Engineer: Start with the target, a DUF4431 domain-containing protein from a Deltaproteobacteria bacterium, possibly just one domain of it: MKTLLALLALLTILPSAGHGQQQGWFHYDPSVSRIQGNLIQVTKYGKPTYGSEPETDEKVEVPILVLPTPIRVRTNPERRDALEPMTNVSFVQLIFPDDPAGNLKKYLDQTIVVSGTLALGRRGGHFTDVVMTVKVVNPTGKPL
The binder is a nanobody, numbered straight along the chain rather than by an antibody scheme, and it begins as: EVQLVESGGGLVQAGGSLRLSCVASGITIKNNQVAWYRQPPGNERDWVATIIGGYATYADSVKGRFTVSRDNAKNTLYLQMNSLEPEDTATYYCWDNYARIWGQGTLVTVSS

Predicted starting complex, target first:
Amino acid sequence: MKTLLALLALLTILPSAGHGQQQGWFHYDPSVSRIQGNLIQVTKYGKPTYGSEPETDEKVEVPILVLPTPIRVRTNPERRDALEPMTNVSFVQLIFPDDPAGNLKKYLDQTIVVSGTLALGRRGGHFTDVVMTVKVVNPTGKPL
Amino acid sequence: EVQLVESGGGLVQAGGSLRLSCVASGITIKNNQVAWYRQPPGNERDWVATIIGGYATYADSVKGRFTVSRDNAKNTLYLQMNSLEPEDTATYYCWDNYARIWGQGTLVTVSS
Repeated sequence: MKTLLALLALLTILPSAGHGQQQGWFHYDPSVSRIQGNLIQVTKYGKPTYGSEPETDEKVEVPILVLPTPIRVRTNPERRDALEPMTNVSFVQLIFPDDPAGNLKKYLDQTIVVSGTLALGRRGGHFTDVVMTVKVVNPTGKPL
Repeated sequence: EVQLVESGGGLVQAGGSLRLSCVASGITIKNNQVAWYRQPPGNERDWVATIIGGYATYADSVKGRFTVSRDNAKNTLYLQMNSLEPEDTATYYCWDNYARIWGQGTLVTVSS
């Protein structure tokens, strides 16, 4: 009887998962997050004109994960410093500090699962509101 | 200087349509993450739609009624708003993630 009530209380306290809920929050670095989406690549234009005269500009290929369901991202609630929470995040640039984007070409336009740390896209070279420094790529191998 | 300038707002009856424009100057918005937000009177700024490359996403409240698009030759972001409701009344802003800049907004008023 008491153990059954404790189980029911635990079920009522647990977050509602598994019904397409978008209410759960992901957390910025240092939390490790796992996200899934379709991998695309877009061309960005750099110096000298940053796209005004694209034939003369440096070109950068930017890998971006397109999330089928937007996510919400905030500072870990146990941290004291607050970062801007981002809601409705549908595009996440993937950053591979030690692995050039060329290794991803075989996964373009496919669904992949990536794990890494999320950050606000506030620095030079960031092209989405939220970016991920990737630790692990797990290809699903199946179109969704 | 870098600017985003919205236009196309106005008064429209419920069920009507409007097309908003956001003209960028001083930057090229091709393949940037650009978005529409709106601020209803007395409320916080809410996300409406985002586009990057050829990919667009929408808030649930506008999905199926609003369409975001971009004309790269004109360096212009558009928001086509159909089946407007009084709850769509807001000042609409465009946002460019790369330049981290807002436009000054255009007011849309939907009357019943």
Where does it sit?

Analyst: On a patch built mostly from target strands. Ile40, Ile64, Val66 and Phe91 form a greasy area, with the polar edge of Thr43 and Lys44 beside it. Loops complete the site: Gly51 on one side, Asn88 and Ser90 on another, and Phe127, Thr128 and Asp129 on a third. In the binder, CDR1 lies along Thr43, Lys44 and Gly51, CDR2 covers the greasy area, and CDR3 reaches the 127–129 loop. Binder Arg100 also sits close to target Arg122, which has the same charge.

Engineer: How solid is all this?

Analyst: The structures are computed models, and whether a change helps or hurts binding is likewise a computed prediction that no experiment has checked.

Engineer: The first round pairs N31Y with I52W. Asn31 bonds through its side chain to the backbone of target Thr43 and through its own backbone to Lys44. Ile52 packs against Ile64 and Phe91. What consequence do the changes have for predicted binding?

Analyst: Binding is predicted to become weaker, so the parent sequence stays. The model doesn't settle on a dependable arrangement for the variant, so there are no new contacts to read. Two large aromatic rings may simply be too bulky here, but the pair can't be separated.

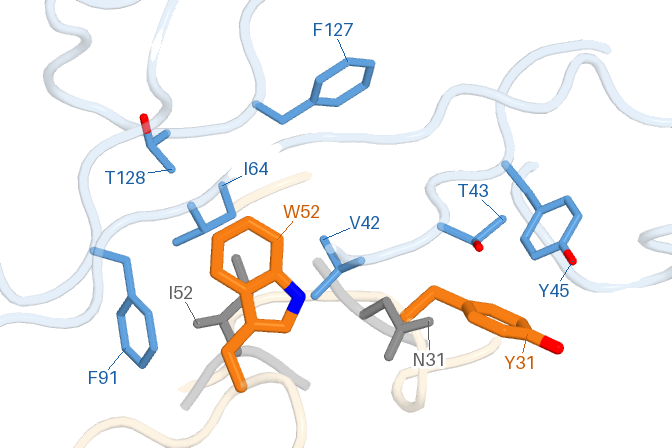
Close-up of N31Y and I52W, with the old side chains in gray, the new ones in orange and target residues, including Thr43, Ile64 and Phe91, in blue. These views use one predicted model apiece and draw its polar contacts as dashes; the text goes by what most predictions agree on, which may be fewer bonds.

Engineer: Next, T28F with Q33G. Thr28 rests against target Gly51, and Gln33 hydrogen-bonds to Asp129. Do these changes favour or disfavour binding?

Analyst: They are predicted to disfavour it, and by a large margin. The parent sequence is kept. Again the variant has no trustworthy modelled pose. Glycine has no side chain, so Q33G must give up the bond to Asp129, which may be part of the loss; T28F could matter as much.

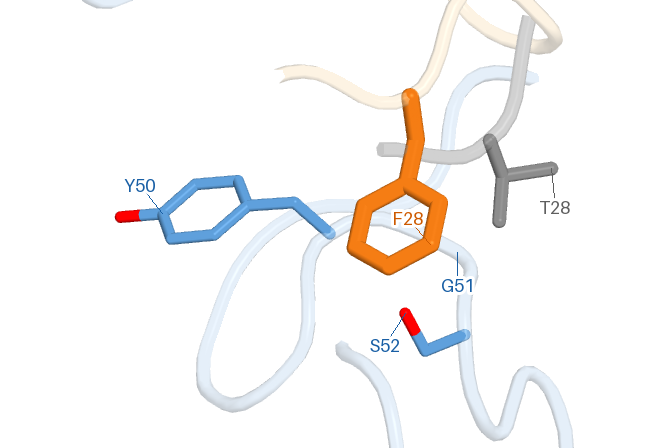
Close-up of T28F beside target residues Tyr50, Gly51 and Ser52.

Engineer: Now I52Y with N97A. Ile52 still packs on Ile64 and Phe91. Asn97 bonds to Asp129 and to the backbone of Thr128, and lies against both. Rank the variant against the parent sequence: which is predicted to bind more strongly?

Analyst: Neither; the two look equivalent, and the parent sequence carries on. Tyr52 keeps Ile64 and Phe91, adds Val42 and Thr128, and bonds to the backbone of Phe127. Ala97 keeps only a faint touch on Asp129. Elsewhere, Arg100 gains a salt bridge with Asp129 and Tyr98 a bond to the backbone of Tyr50, while Thr28 loses Gly51 and Gln33 loses Asp129. Gains and losses may roughly cancel.

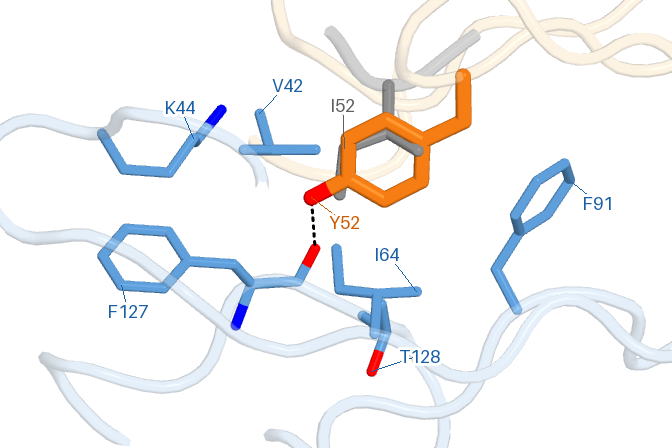
Close-up of I52Y among target residues Val42, Ile64, Phe91, Phe127 and Thr128.

Engineer: I52L with T57S. The isoleucine contacts are as before. Thr57 hydrogen-bonds to Ser90 and packs on Ser90 and Phe91. Do these changes reduce predicted binding?

Analyst: No, they increase it, and the predicted gain is large. This variant becomes the parent sequence. Leu52 packs on the same Ile64 and Phe91, and Ser57 keeps the bond to Ser90 while dropping the packing. The contact list is no richer, so it doesn't explain the gain. Leucine's different branching may fit the greasy area better, but T57S came along with it.

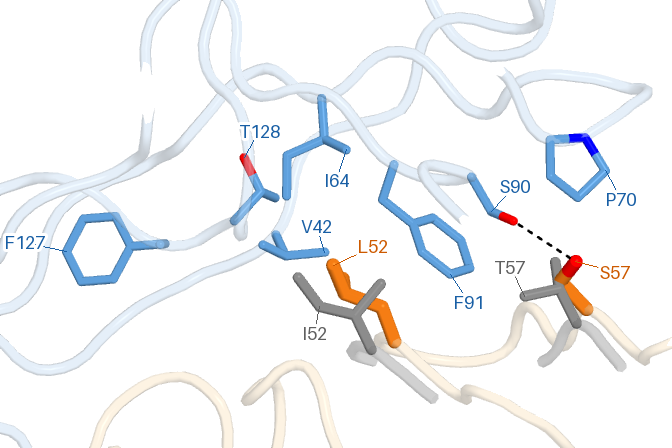
Close-up of I52L and T57S near target residues Ile64, Ser90 and Phe91.

Engineer: V34L with G53L. Neither Val34 nor Gly53 has a steady contact with the target. Do they cost us anything in predicted binding?

Analyst: Yes, some binding is predicted to be lost, and the parent sequence is unchanged. Leu53 now packs on Val42, while Leu34 still touches nothing on the target. The contacts don't account for the loss. One possibility is that the larger side chain at position 34 disturbs the binder itself.

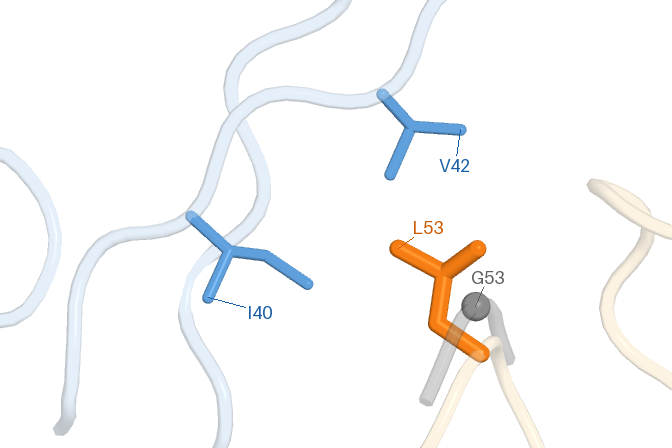
Close-up of G53L beside target residues Ile40 and Val42.

Engineer: L52Q with Y55F. Leu52 packs on Ile64 and Phe91; Tyr55 packs on Ile40, Val66 and Phe91. What consequence do these have?

Analyst: Binding is predicted to become much weaker, so the parent sequence stays. The model gives no reliable pose. A polar glutamine is a poor match for Ile64 and Phe91, which is a plausible reason, though Y55F also removes a hydroxyl and could contribute.

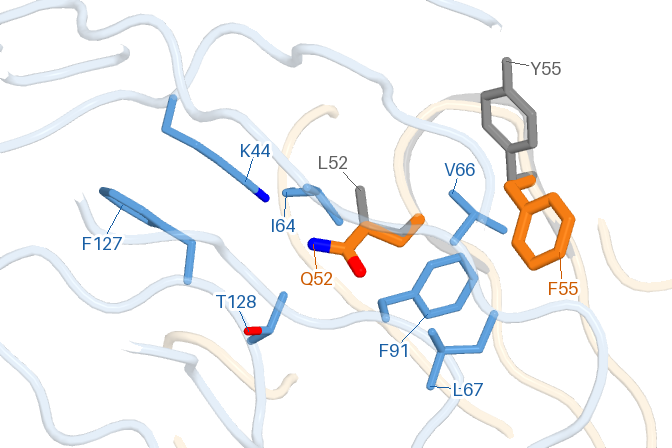
Close-up of L52Q and Y55F, with the variant laid onto the earlier design's pose, near target residues Ile64, Val66 and Phe91.

Engineer: N97H, on its own. In the current parent sequence Asn97 bonds to Asp129 and packs against it. Does histidine favour or disfavour binding?

Analyst: It is predicted to disfavour it, and the parent sequence holds its place. Yet His97 makes more contacts: it keeps Asp129, bonds to the backbones of Gly121 and Thr128, and packs on Phe127 and Thr128 too. Meanwhile Trp47 loses its packing on Pro70. The contacts don't really explain the result; perhaps the bulkier ring asks for a costly adjustment nearby.

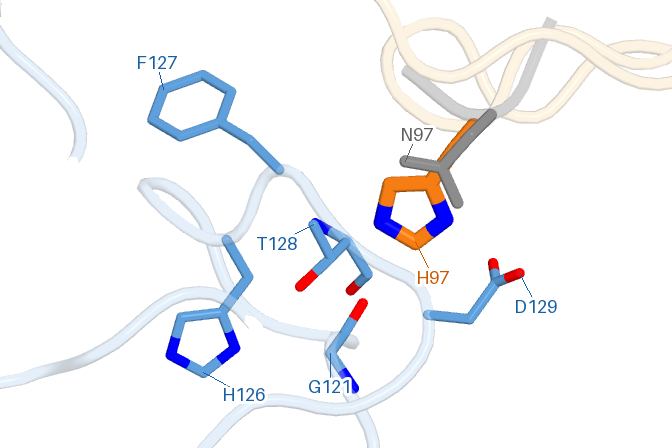
Close-up of N97H among target residues Gly121, Phe127, Thr128 and Asp129.

Engineer: Q33E with Y98D, so two new acids. Gln33 packs on Phe91 and bonds to Asp129; Tyr98 packs on Tyr50 and Phe127. Which is predicted to bind more strongly, variant or parent?

Analyst: The variant appears stronger, and it becomes the new parent sequence. Asp98 forms a salt bridge with target Lys44, and Arg100 now forms one with Asp129. Glu33 keeps Phe91 but loses its bond to Asp129. Tyr37 also loses a bond to Asn88, and Arg100 one to the backbone of Gly121. The likely benefit is better charge pairing, though the two changes can't be credited separately.

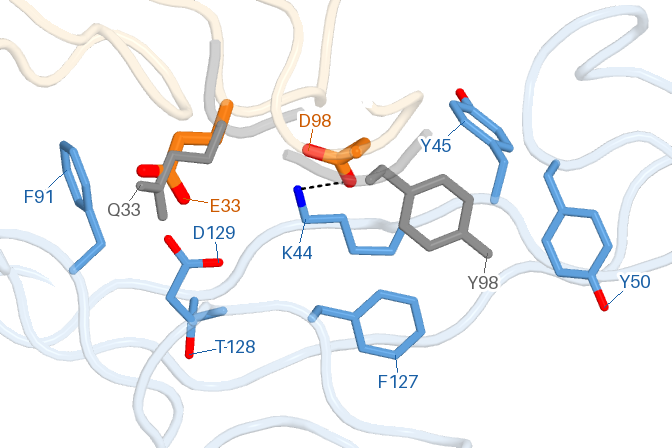
Close-up of Q33E and Y98D near target residues Lys44, Phe91, Phe127 and Asp129.

Engineer: G53L returns, this time without V34L and on the new background. Gly53 still has no steady contact. Does it reduce predicted binding?

Analyst: No, it increases it, and G53L is carried forward. Leu53 packs on Val42, and Tyr37 regains its bond to Asn88. Covering a greasy target residue with a greasy side chain is the simple reading. V34L may have been the trouble earlier, but the background has changed as well, so that isn't proven.

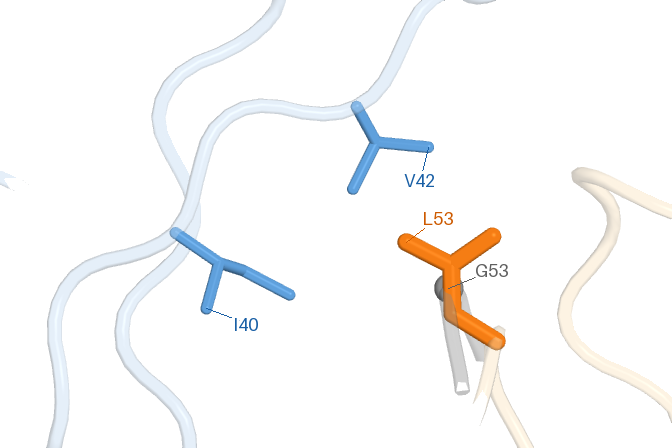
Close-up of G53L beside target residues Ile40 and Val42.

Engineer: N31V with N32Y. Asn31 keeps its side-chain bond to the backbone of Thr43 and its backbone bond to Lys44. Asn32 only grazes Lys44. Do these cost us anything?

Analyst: Yes, a great deal of binding is predicted to be lost, and the parent sequence remains. The binder shifts on the target. Val31 has no steady contact, while Tyr32 packs on Val42 and Thr43. Glu33 gains a salt bridge with Lys44 and Leu52 reaches Ile40, but Glu33 leaves Phe91, Asn97 loses Asp129 and Tyr37 loses Asn88. Valine can't replace asparagine's side-chain hydrogen bond, which may help explain the shift.

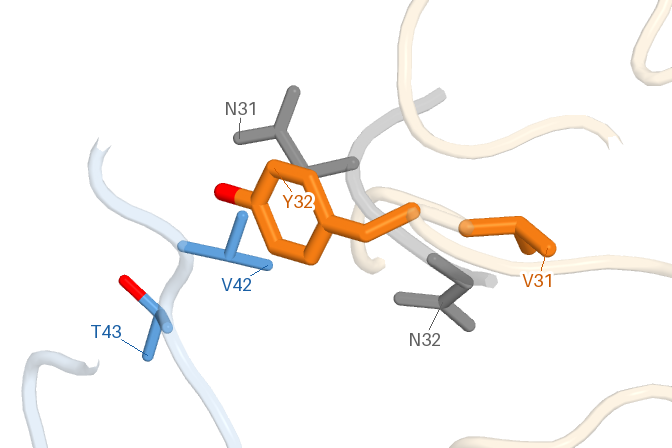
Close-up of N31V and N32Y near target residues Val42 and Thr43, with the old binder laid onto the new pose.

Engineer: N31Y with S57G. Asn31 is as just described, and Ser57 bonds to Ser90. What consequence for predicted binding?

Analyst: It becomes much weaker, and the parent sequence is retained. Tyr31 packs on Thr43 and Tyr45 and keeps the backbone bond to Lys44, but the side-chain bond to Thr43's backbone is gone. Gly57 only brushes Ser90. Two polar contacts lost for some added packing looks like a bad exchange, with the blame unassigned.

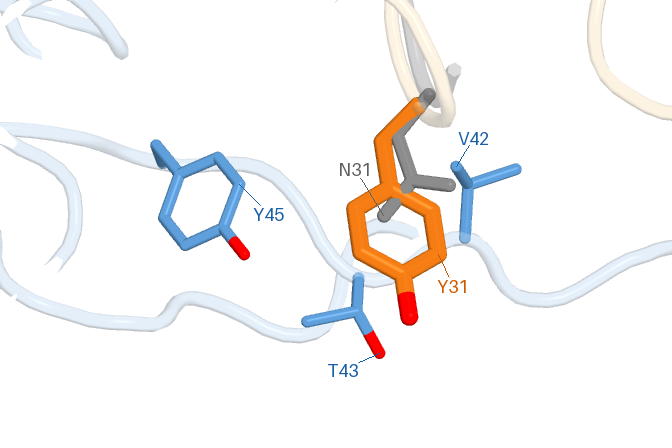
Close-up of N31Y near target residues Val42, Thr43 and Tyr45.

Engineer: T28F with L52I. Thr28 and Gly51 share a backbone-to-backbone hydrogen bond, and Leu52 packs on Val42, Ile64 and Phe91. Favourable or not?

Analyst: The changes are predicted to disfavour binding, and the parent sequence stands. Phe28 packs on Ser52 and Pro54 but loses the bond to Gly51. Ile52 keeps Val42 and Phe91 but not Ile64, and Tyr55 loses Phe91. Thinner greasy packing is a likely factor, though T28F may share the blame.

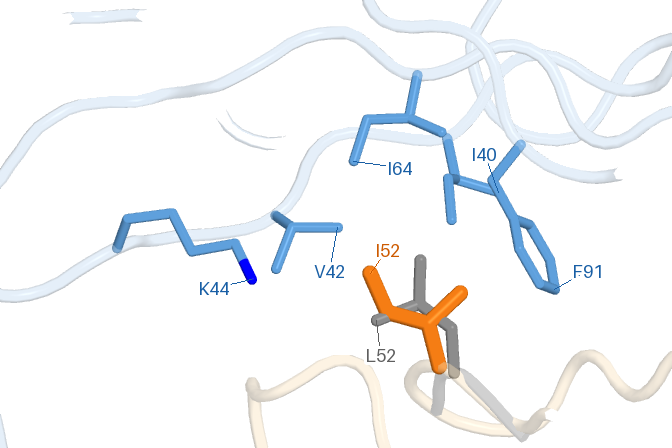
Close-up of L52I among target residues Val42, Ile64 and Phe91.

Engineer: I27L with E33R. Ile27 lightly touches Tyr50, Gly51 and Ser52; Glu33 packs on Phe91. Which is predicted to bind more strongly?

Analyst: The parent sequence does, so it stays. Arg33 keeps Phe91 and adds a salt bridge with Asp129, while Leu27 has no steady contact. Thr28 packs on Gly51, and Asn97 and Arg100 bond to the backbones of Phe127 and Gly121. Against that, Asn97 loses Asp129, Tyr37 loses Asn88 and Trp47 loses Pro70. Arg33 may be crowding an acid that already has partners.

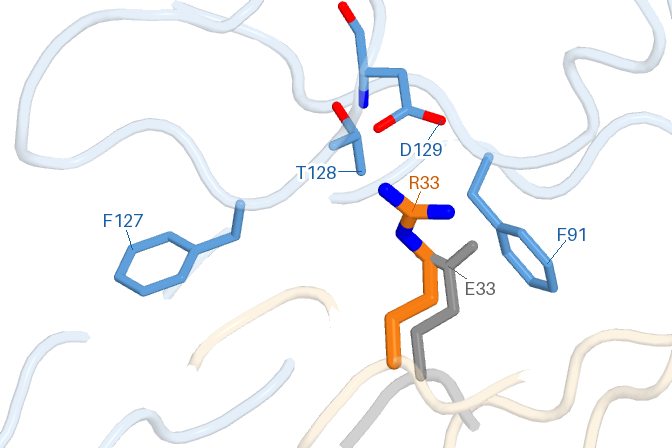
Close-up of E33R near target residues Phe91, Phe127, Thr128 and Asp129.

Engineer: E33R again, now with N97Y. Glu33 packs on Phe91 and Asn97 bonds to Asp129. Does the pair reduce predicted binding?

Analyst: Yes, it reduces it sharply, and the parent sequence is unchanged. Arg33 packs on Phe91, pairs with Asp129 and bonds to the backbone of Phe127. Tyr97, however, hardly meets Asp129, and Arg100 loses its salt bridge there. Tyr37 loses Asn88 and Leu53 loses Val42. The new arginine seems to replace existing partners of Asp129 rather than add to them.

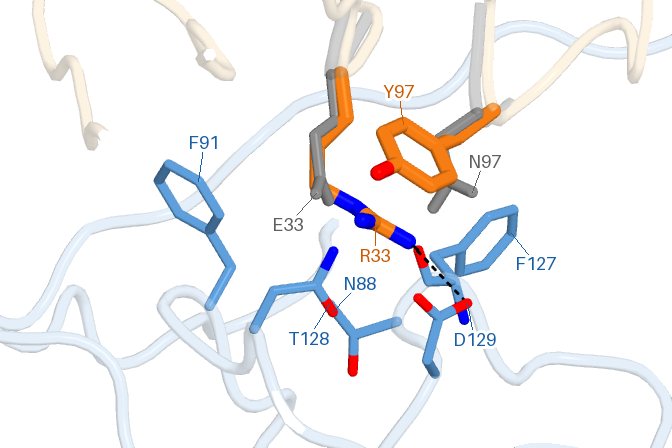
Close-up of E33R and N97Y near target residues Asn88, Phe91, Phe127 and Asp129.

Engineer: I27T with Y55S. Ile27 makes those same light touches, while Tyr55 bonds to Asn38 and packs on Ile40, Val66 and Phe91. Any cost?

Analyst: Yes, a large predicted loss of binding, and the parent sequence stays. Ser55 keeps only Phe91, and Thr27 only a light touch on Gly51. Serine is too small to cover what the tyrosine covered, which is the likelier reason, though I27T isn't ruled out.

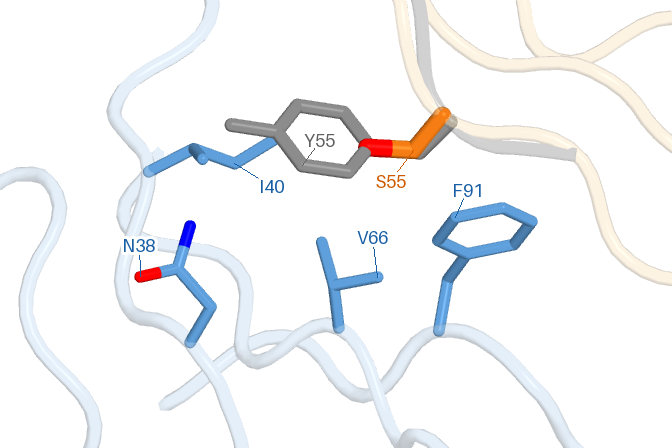
Close-up of Y55S among target residues Asn38, Ile40, Val66 and Phe91.

Engineer: That closes the rounds. Which sequence stands as best?

Analyst: The one set by G53L, carrying Q33E, I52L, G53L, T57S and Y98D relative to the start. It is predicted to bind far better than the starting design, and its modelled interface is confident: EVQLVESGGGLVQAGGSLRLSCVASGITIKNNEVAWYRQPPGNERDWVATILLGYASYADSVKGRFTVSRDNAKNTLYLQMNSLEPEDTATYYCWDNDARIWGQGTLVTVSS

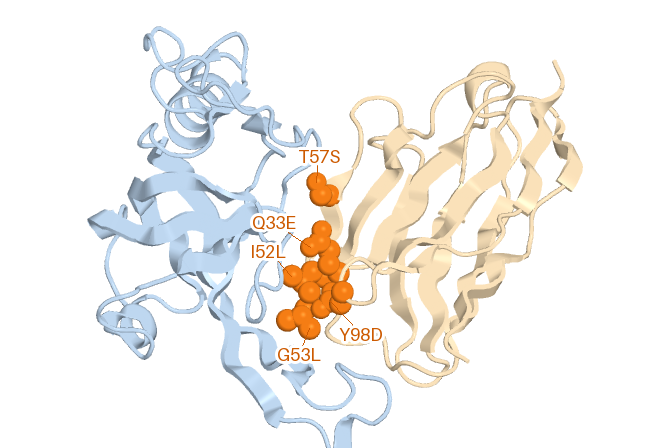
The whole final complex, with the target in pale blue, the binder in pale orange and the side chains that differ from the start as orange spheres.

Engineer: So what does this target want from a binder?

Analyst: The predictions favor a greasy CDR2 centre with polar and charged contacts around it. At position 52, leucine does best over Val42, Ile64 and Phe91. Isoleucine, tryptophan and glutamine all sat in weaker variants, and tyrosine only broke even, always with a partner change. Leucine at 53 has the cleanest support, since it gained alone by covering Val42. Keep the tyrosine at 55: phenylalanine and serine both appeared in much weaker pairs.

Engineer: And around the edge?

Analyst: Keep asparagine at 31, where the side chain holds Thr43's backbone; tyrosine and valine came with losses. At 57, a small hydroxyl side chain suits Ser90, and glycine gives that up. Asparagine suits 97, because histidine lost on its own and tyrosine lost in a pair, although alanine was tolerated in one. For charge, aspartate at 98 can meet Lys44 and the arginine at 100 can meet Asp129. Avoid a second arginine at 33, which sat in two weaker pairs, and be wary of phenylalanine at 28, which did the same. Above all, don't judge a change by its number of contacts: N97H made more of them and was still predicted to bind less well.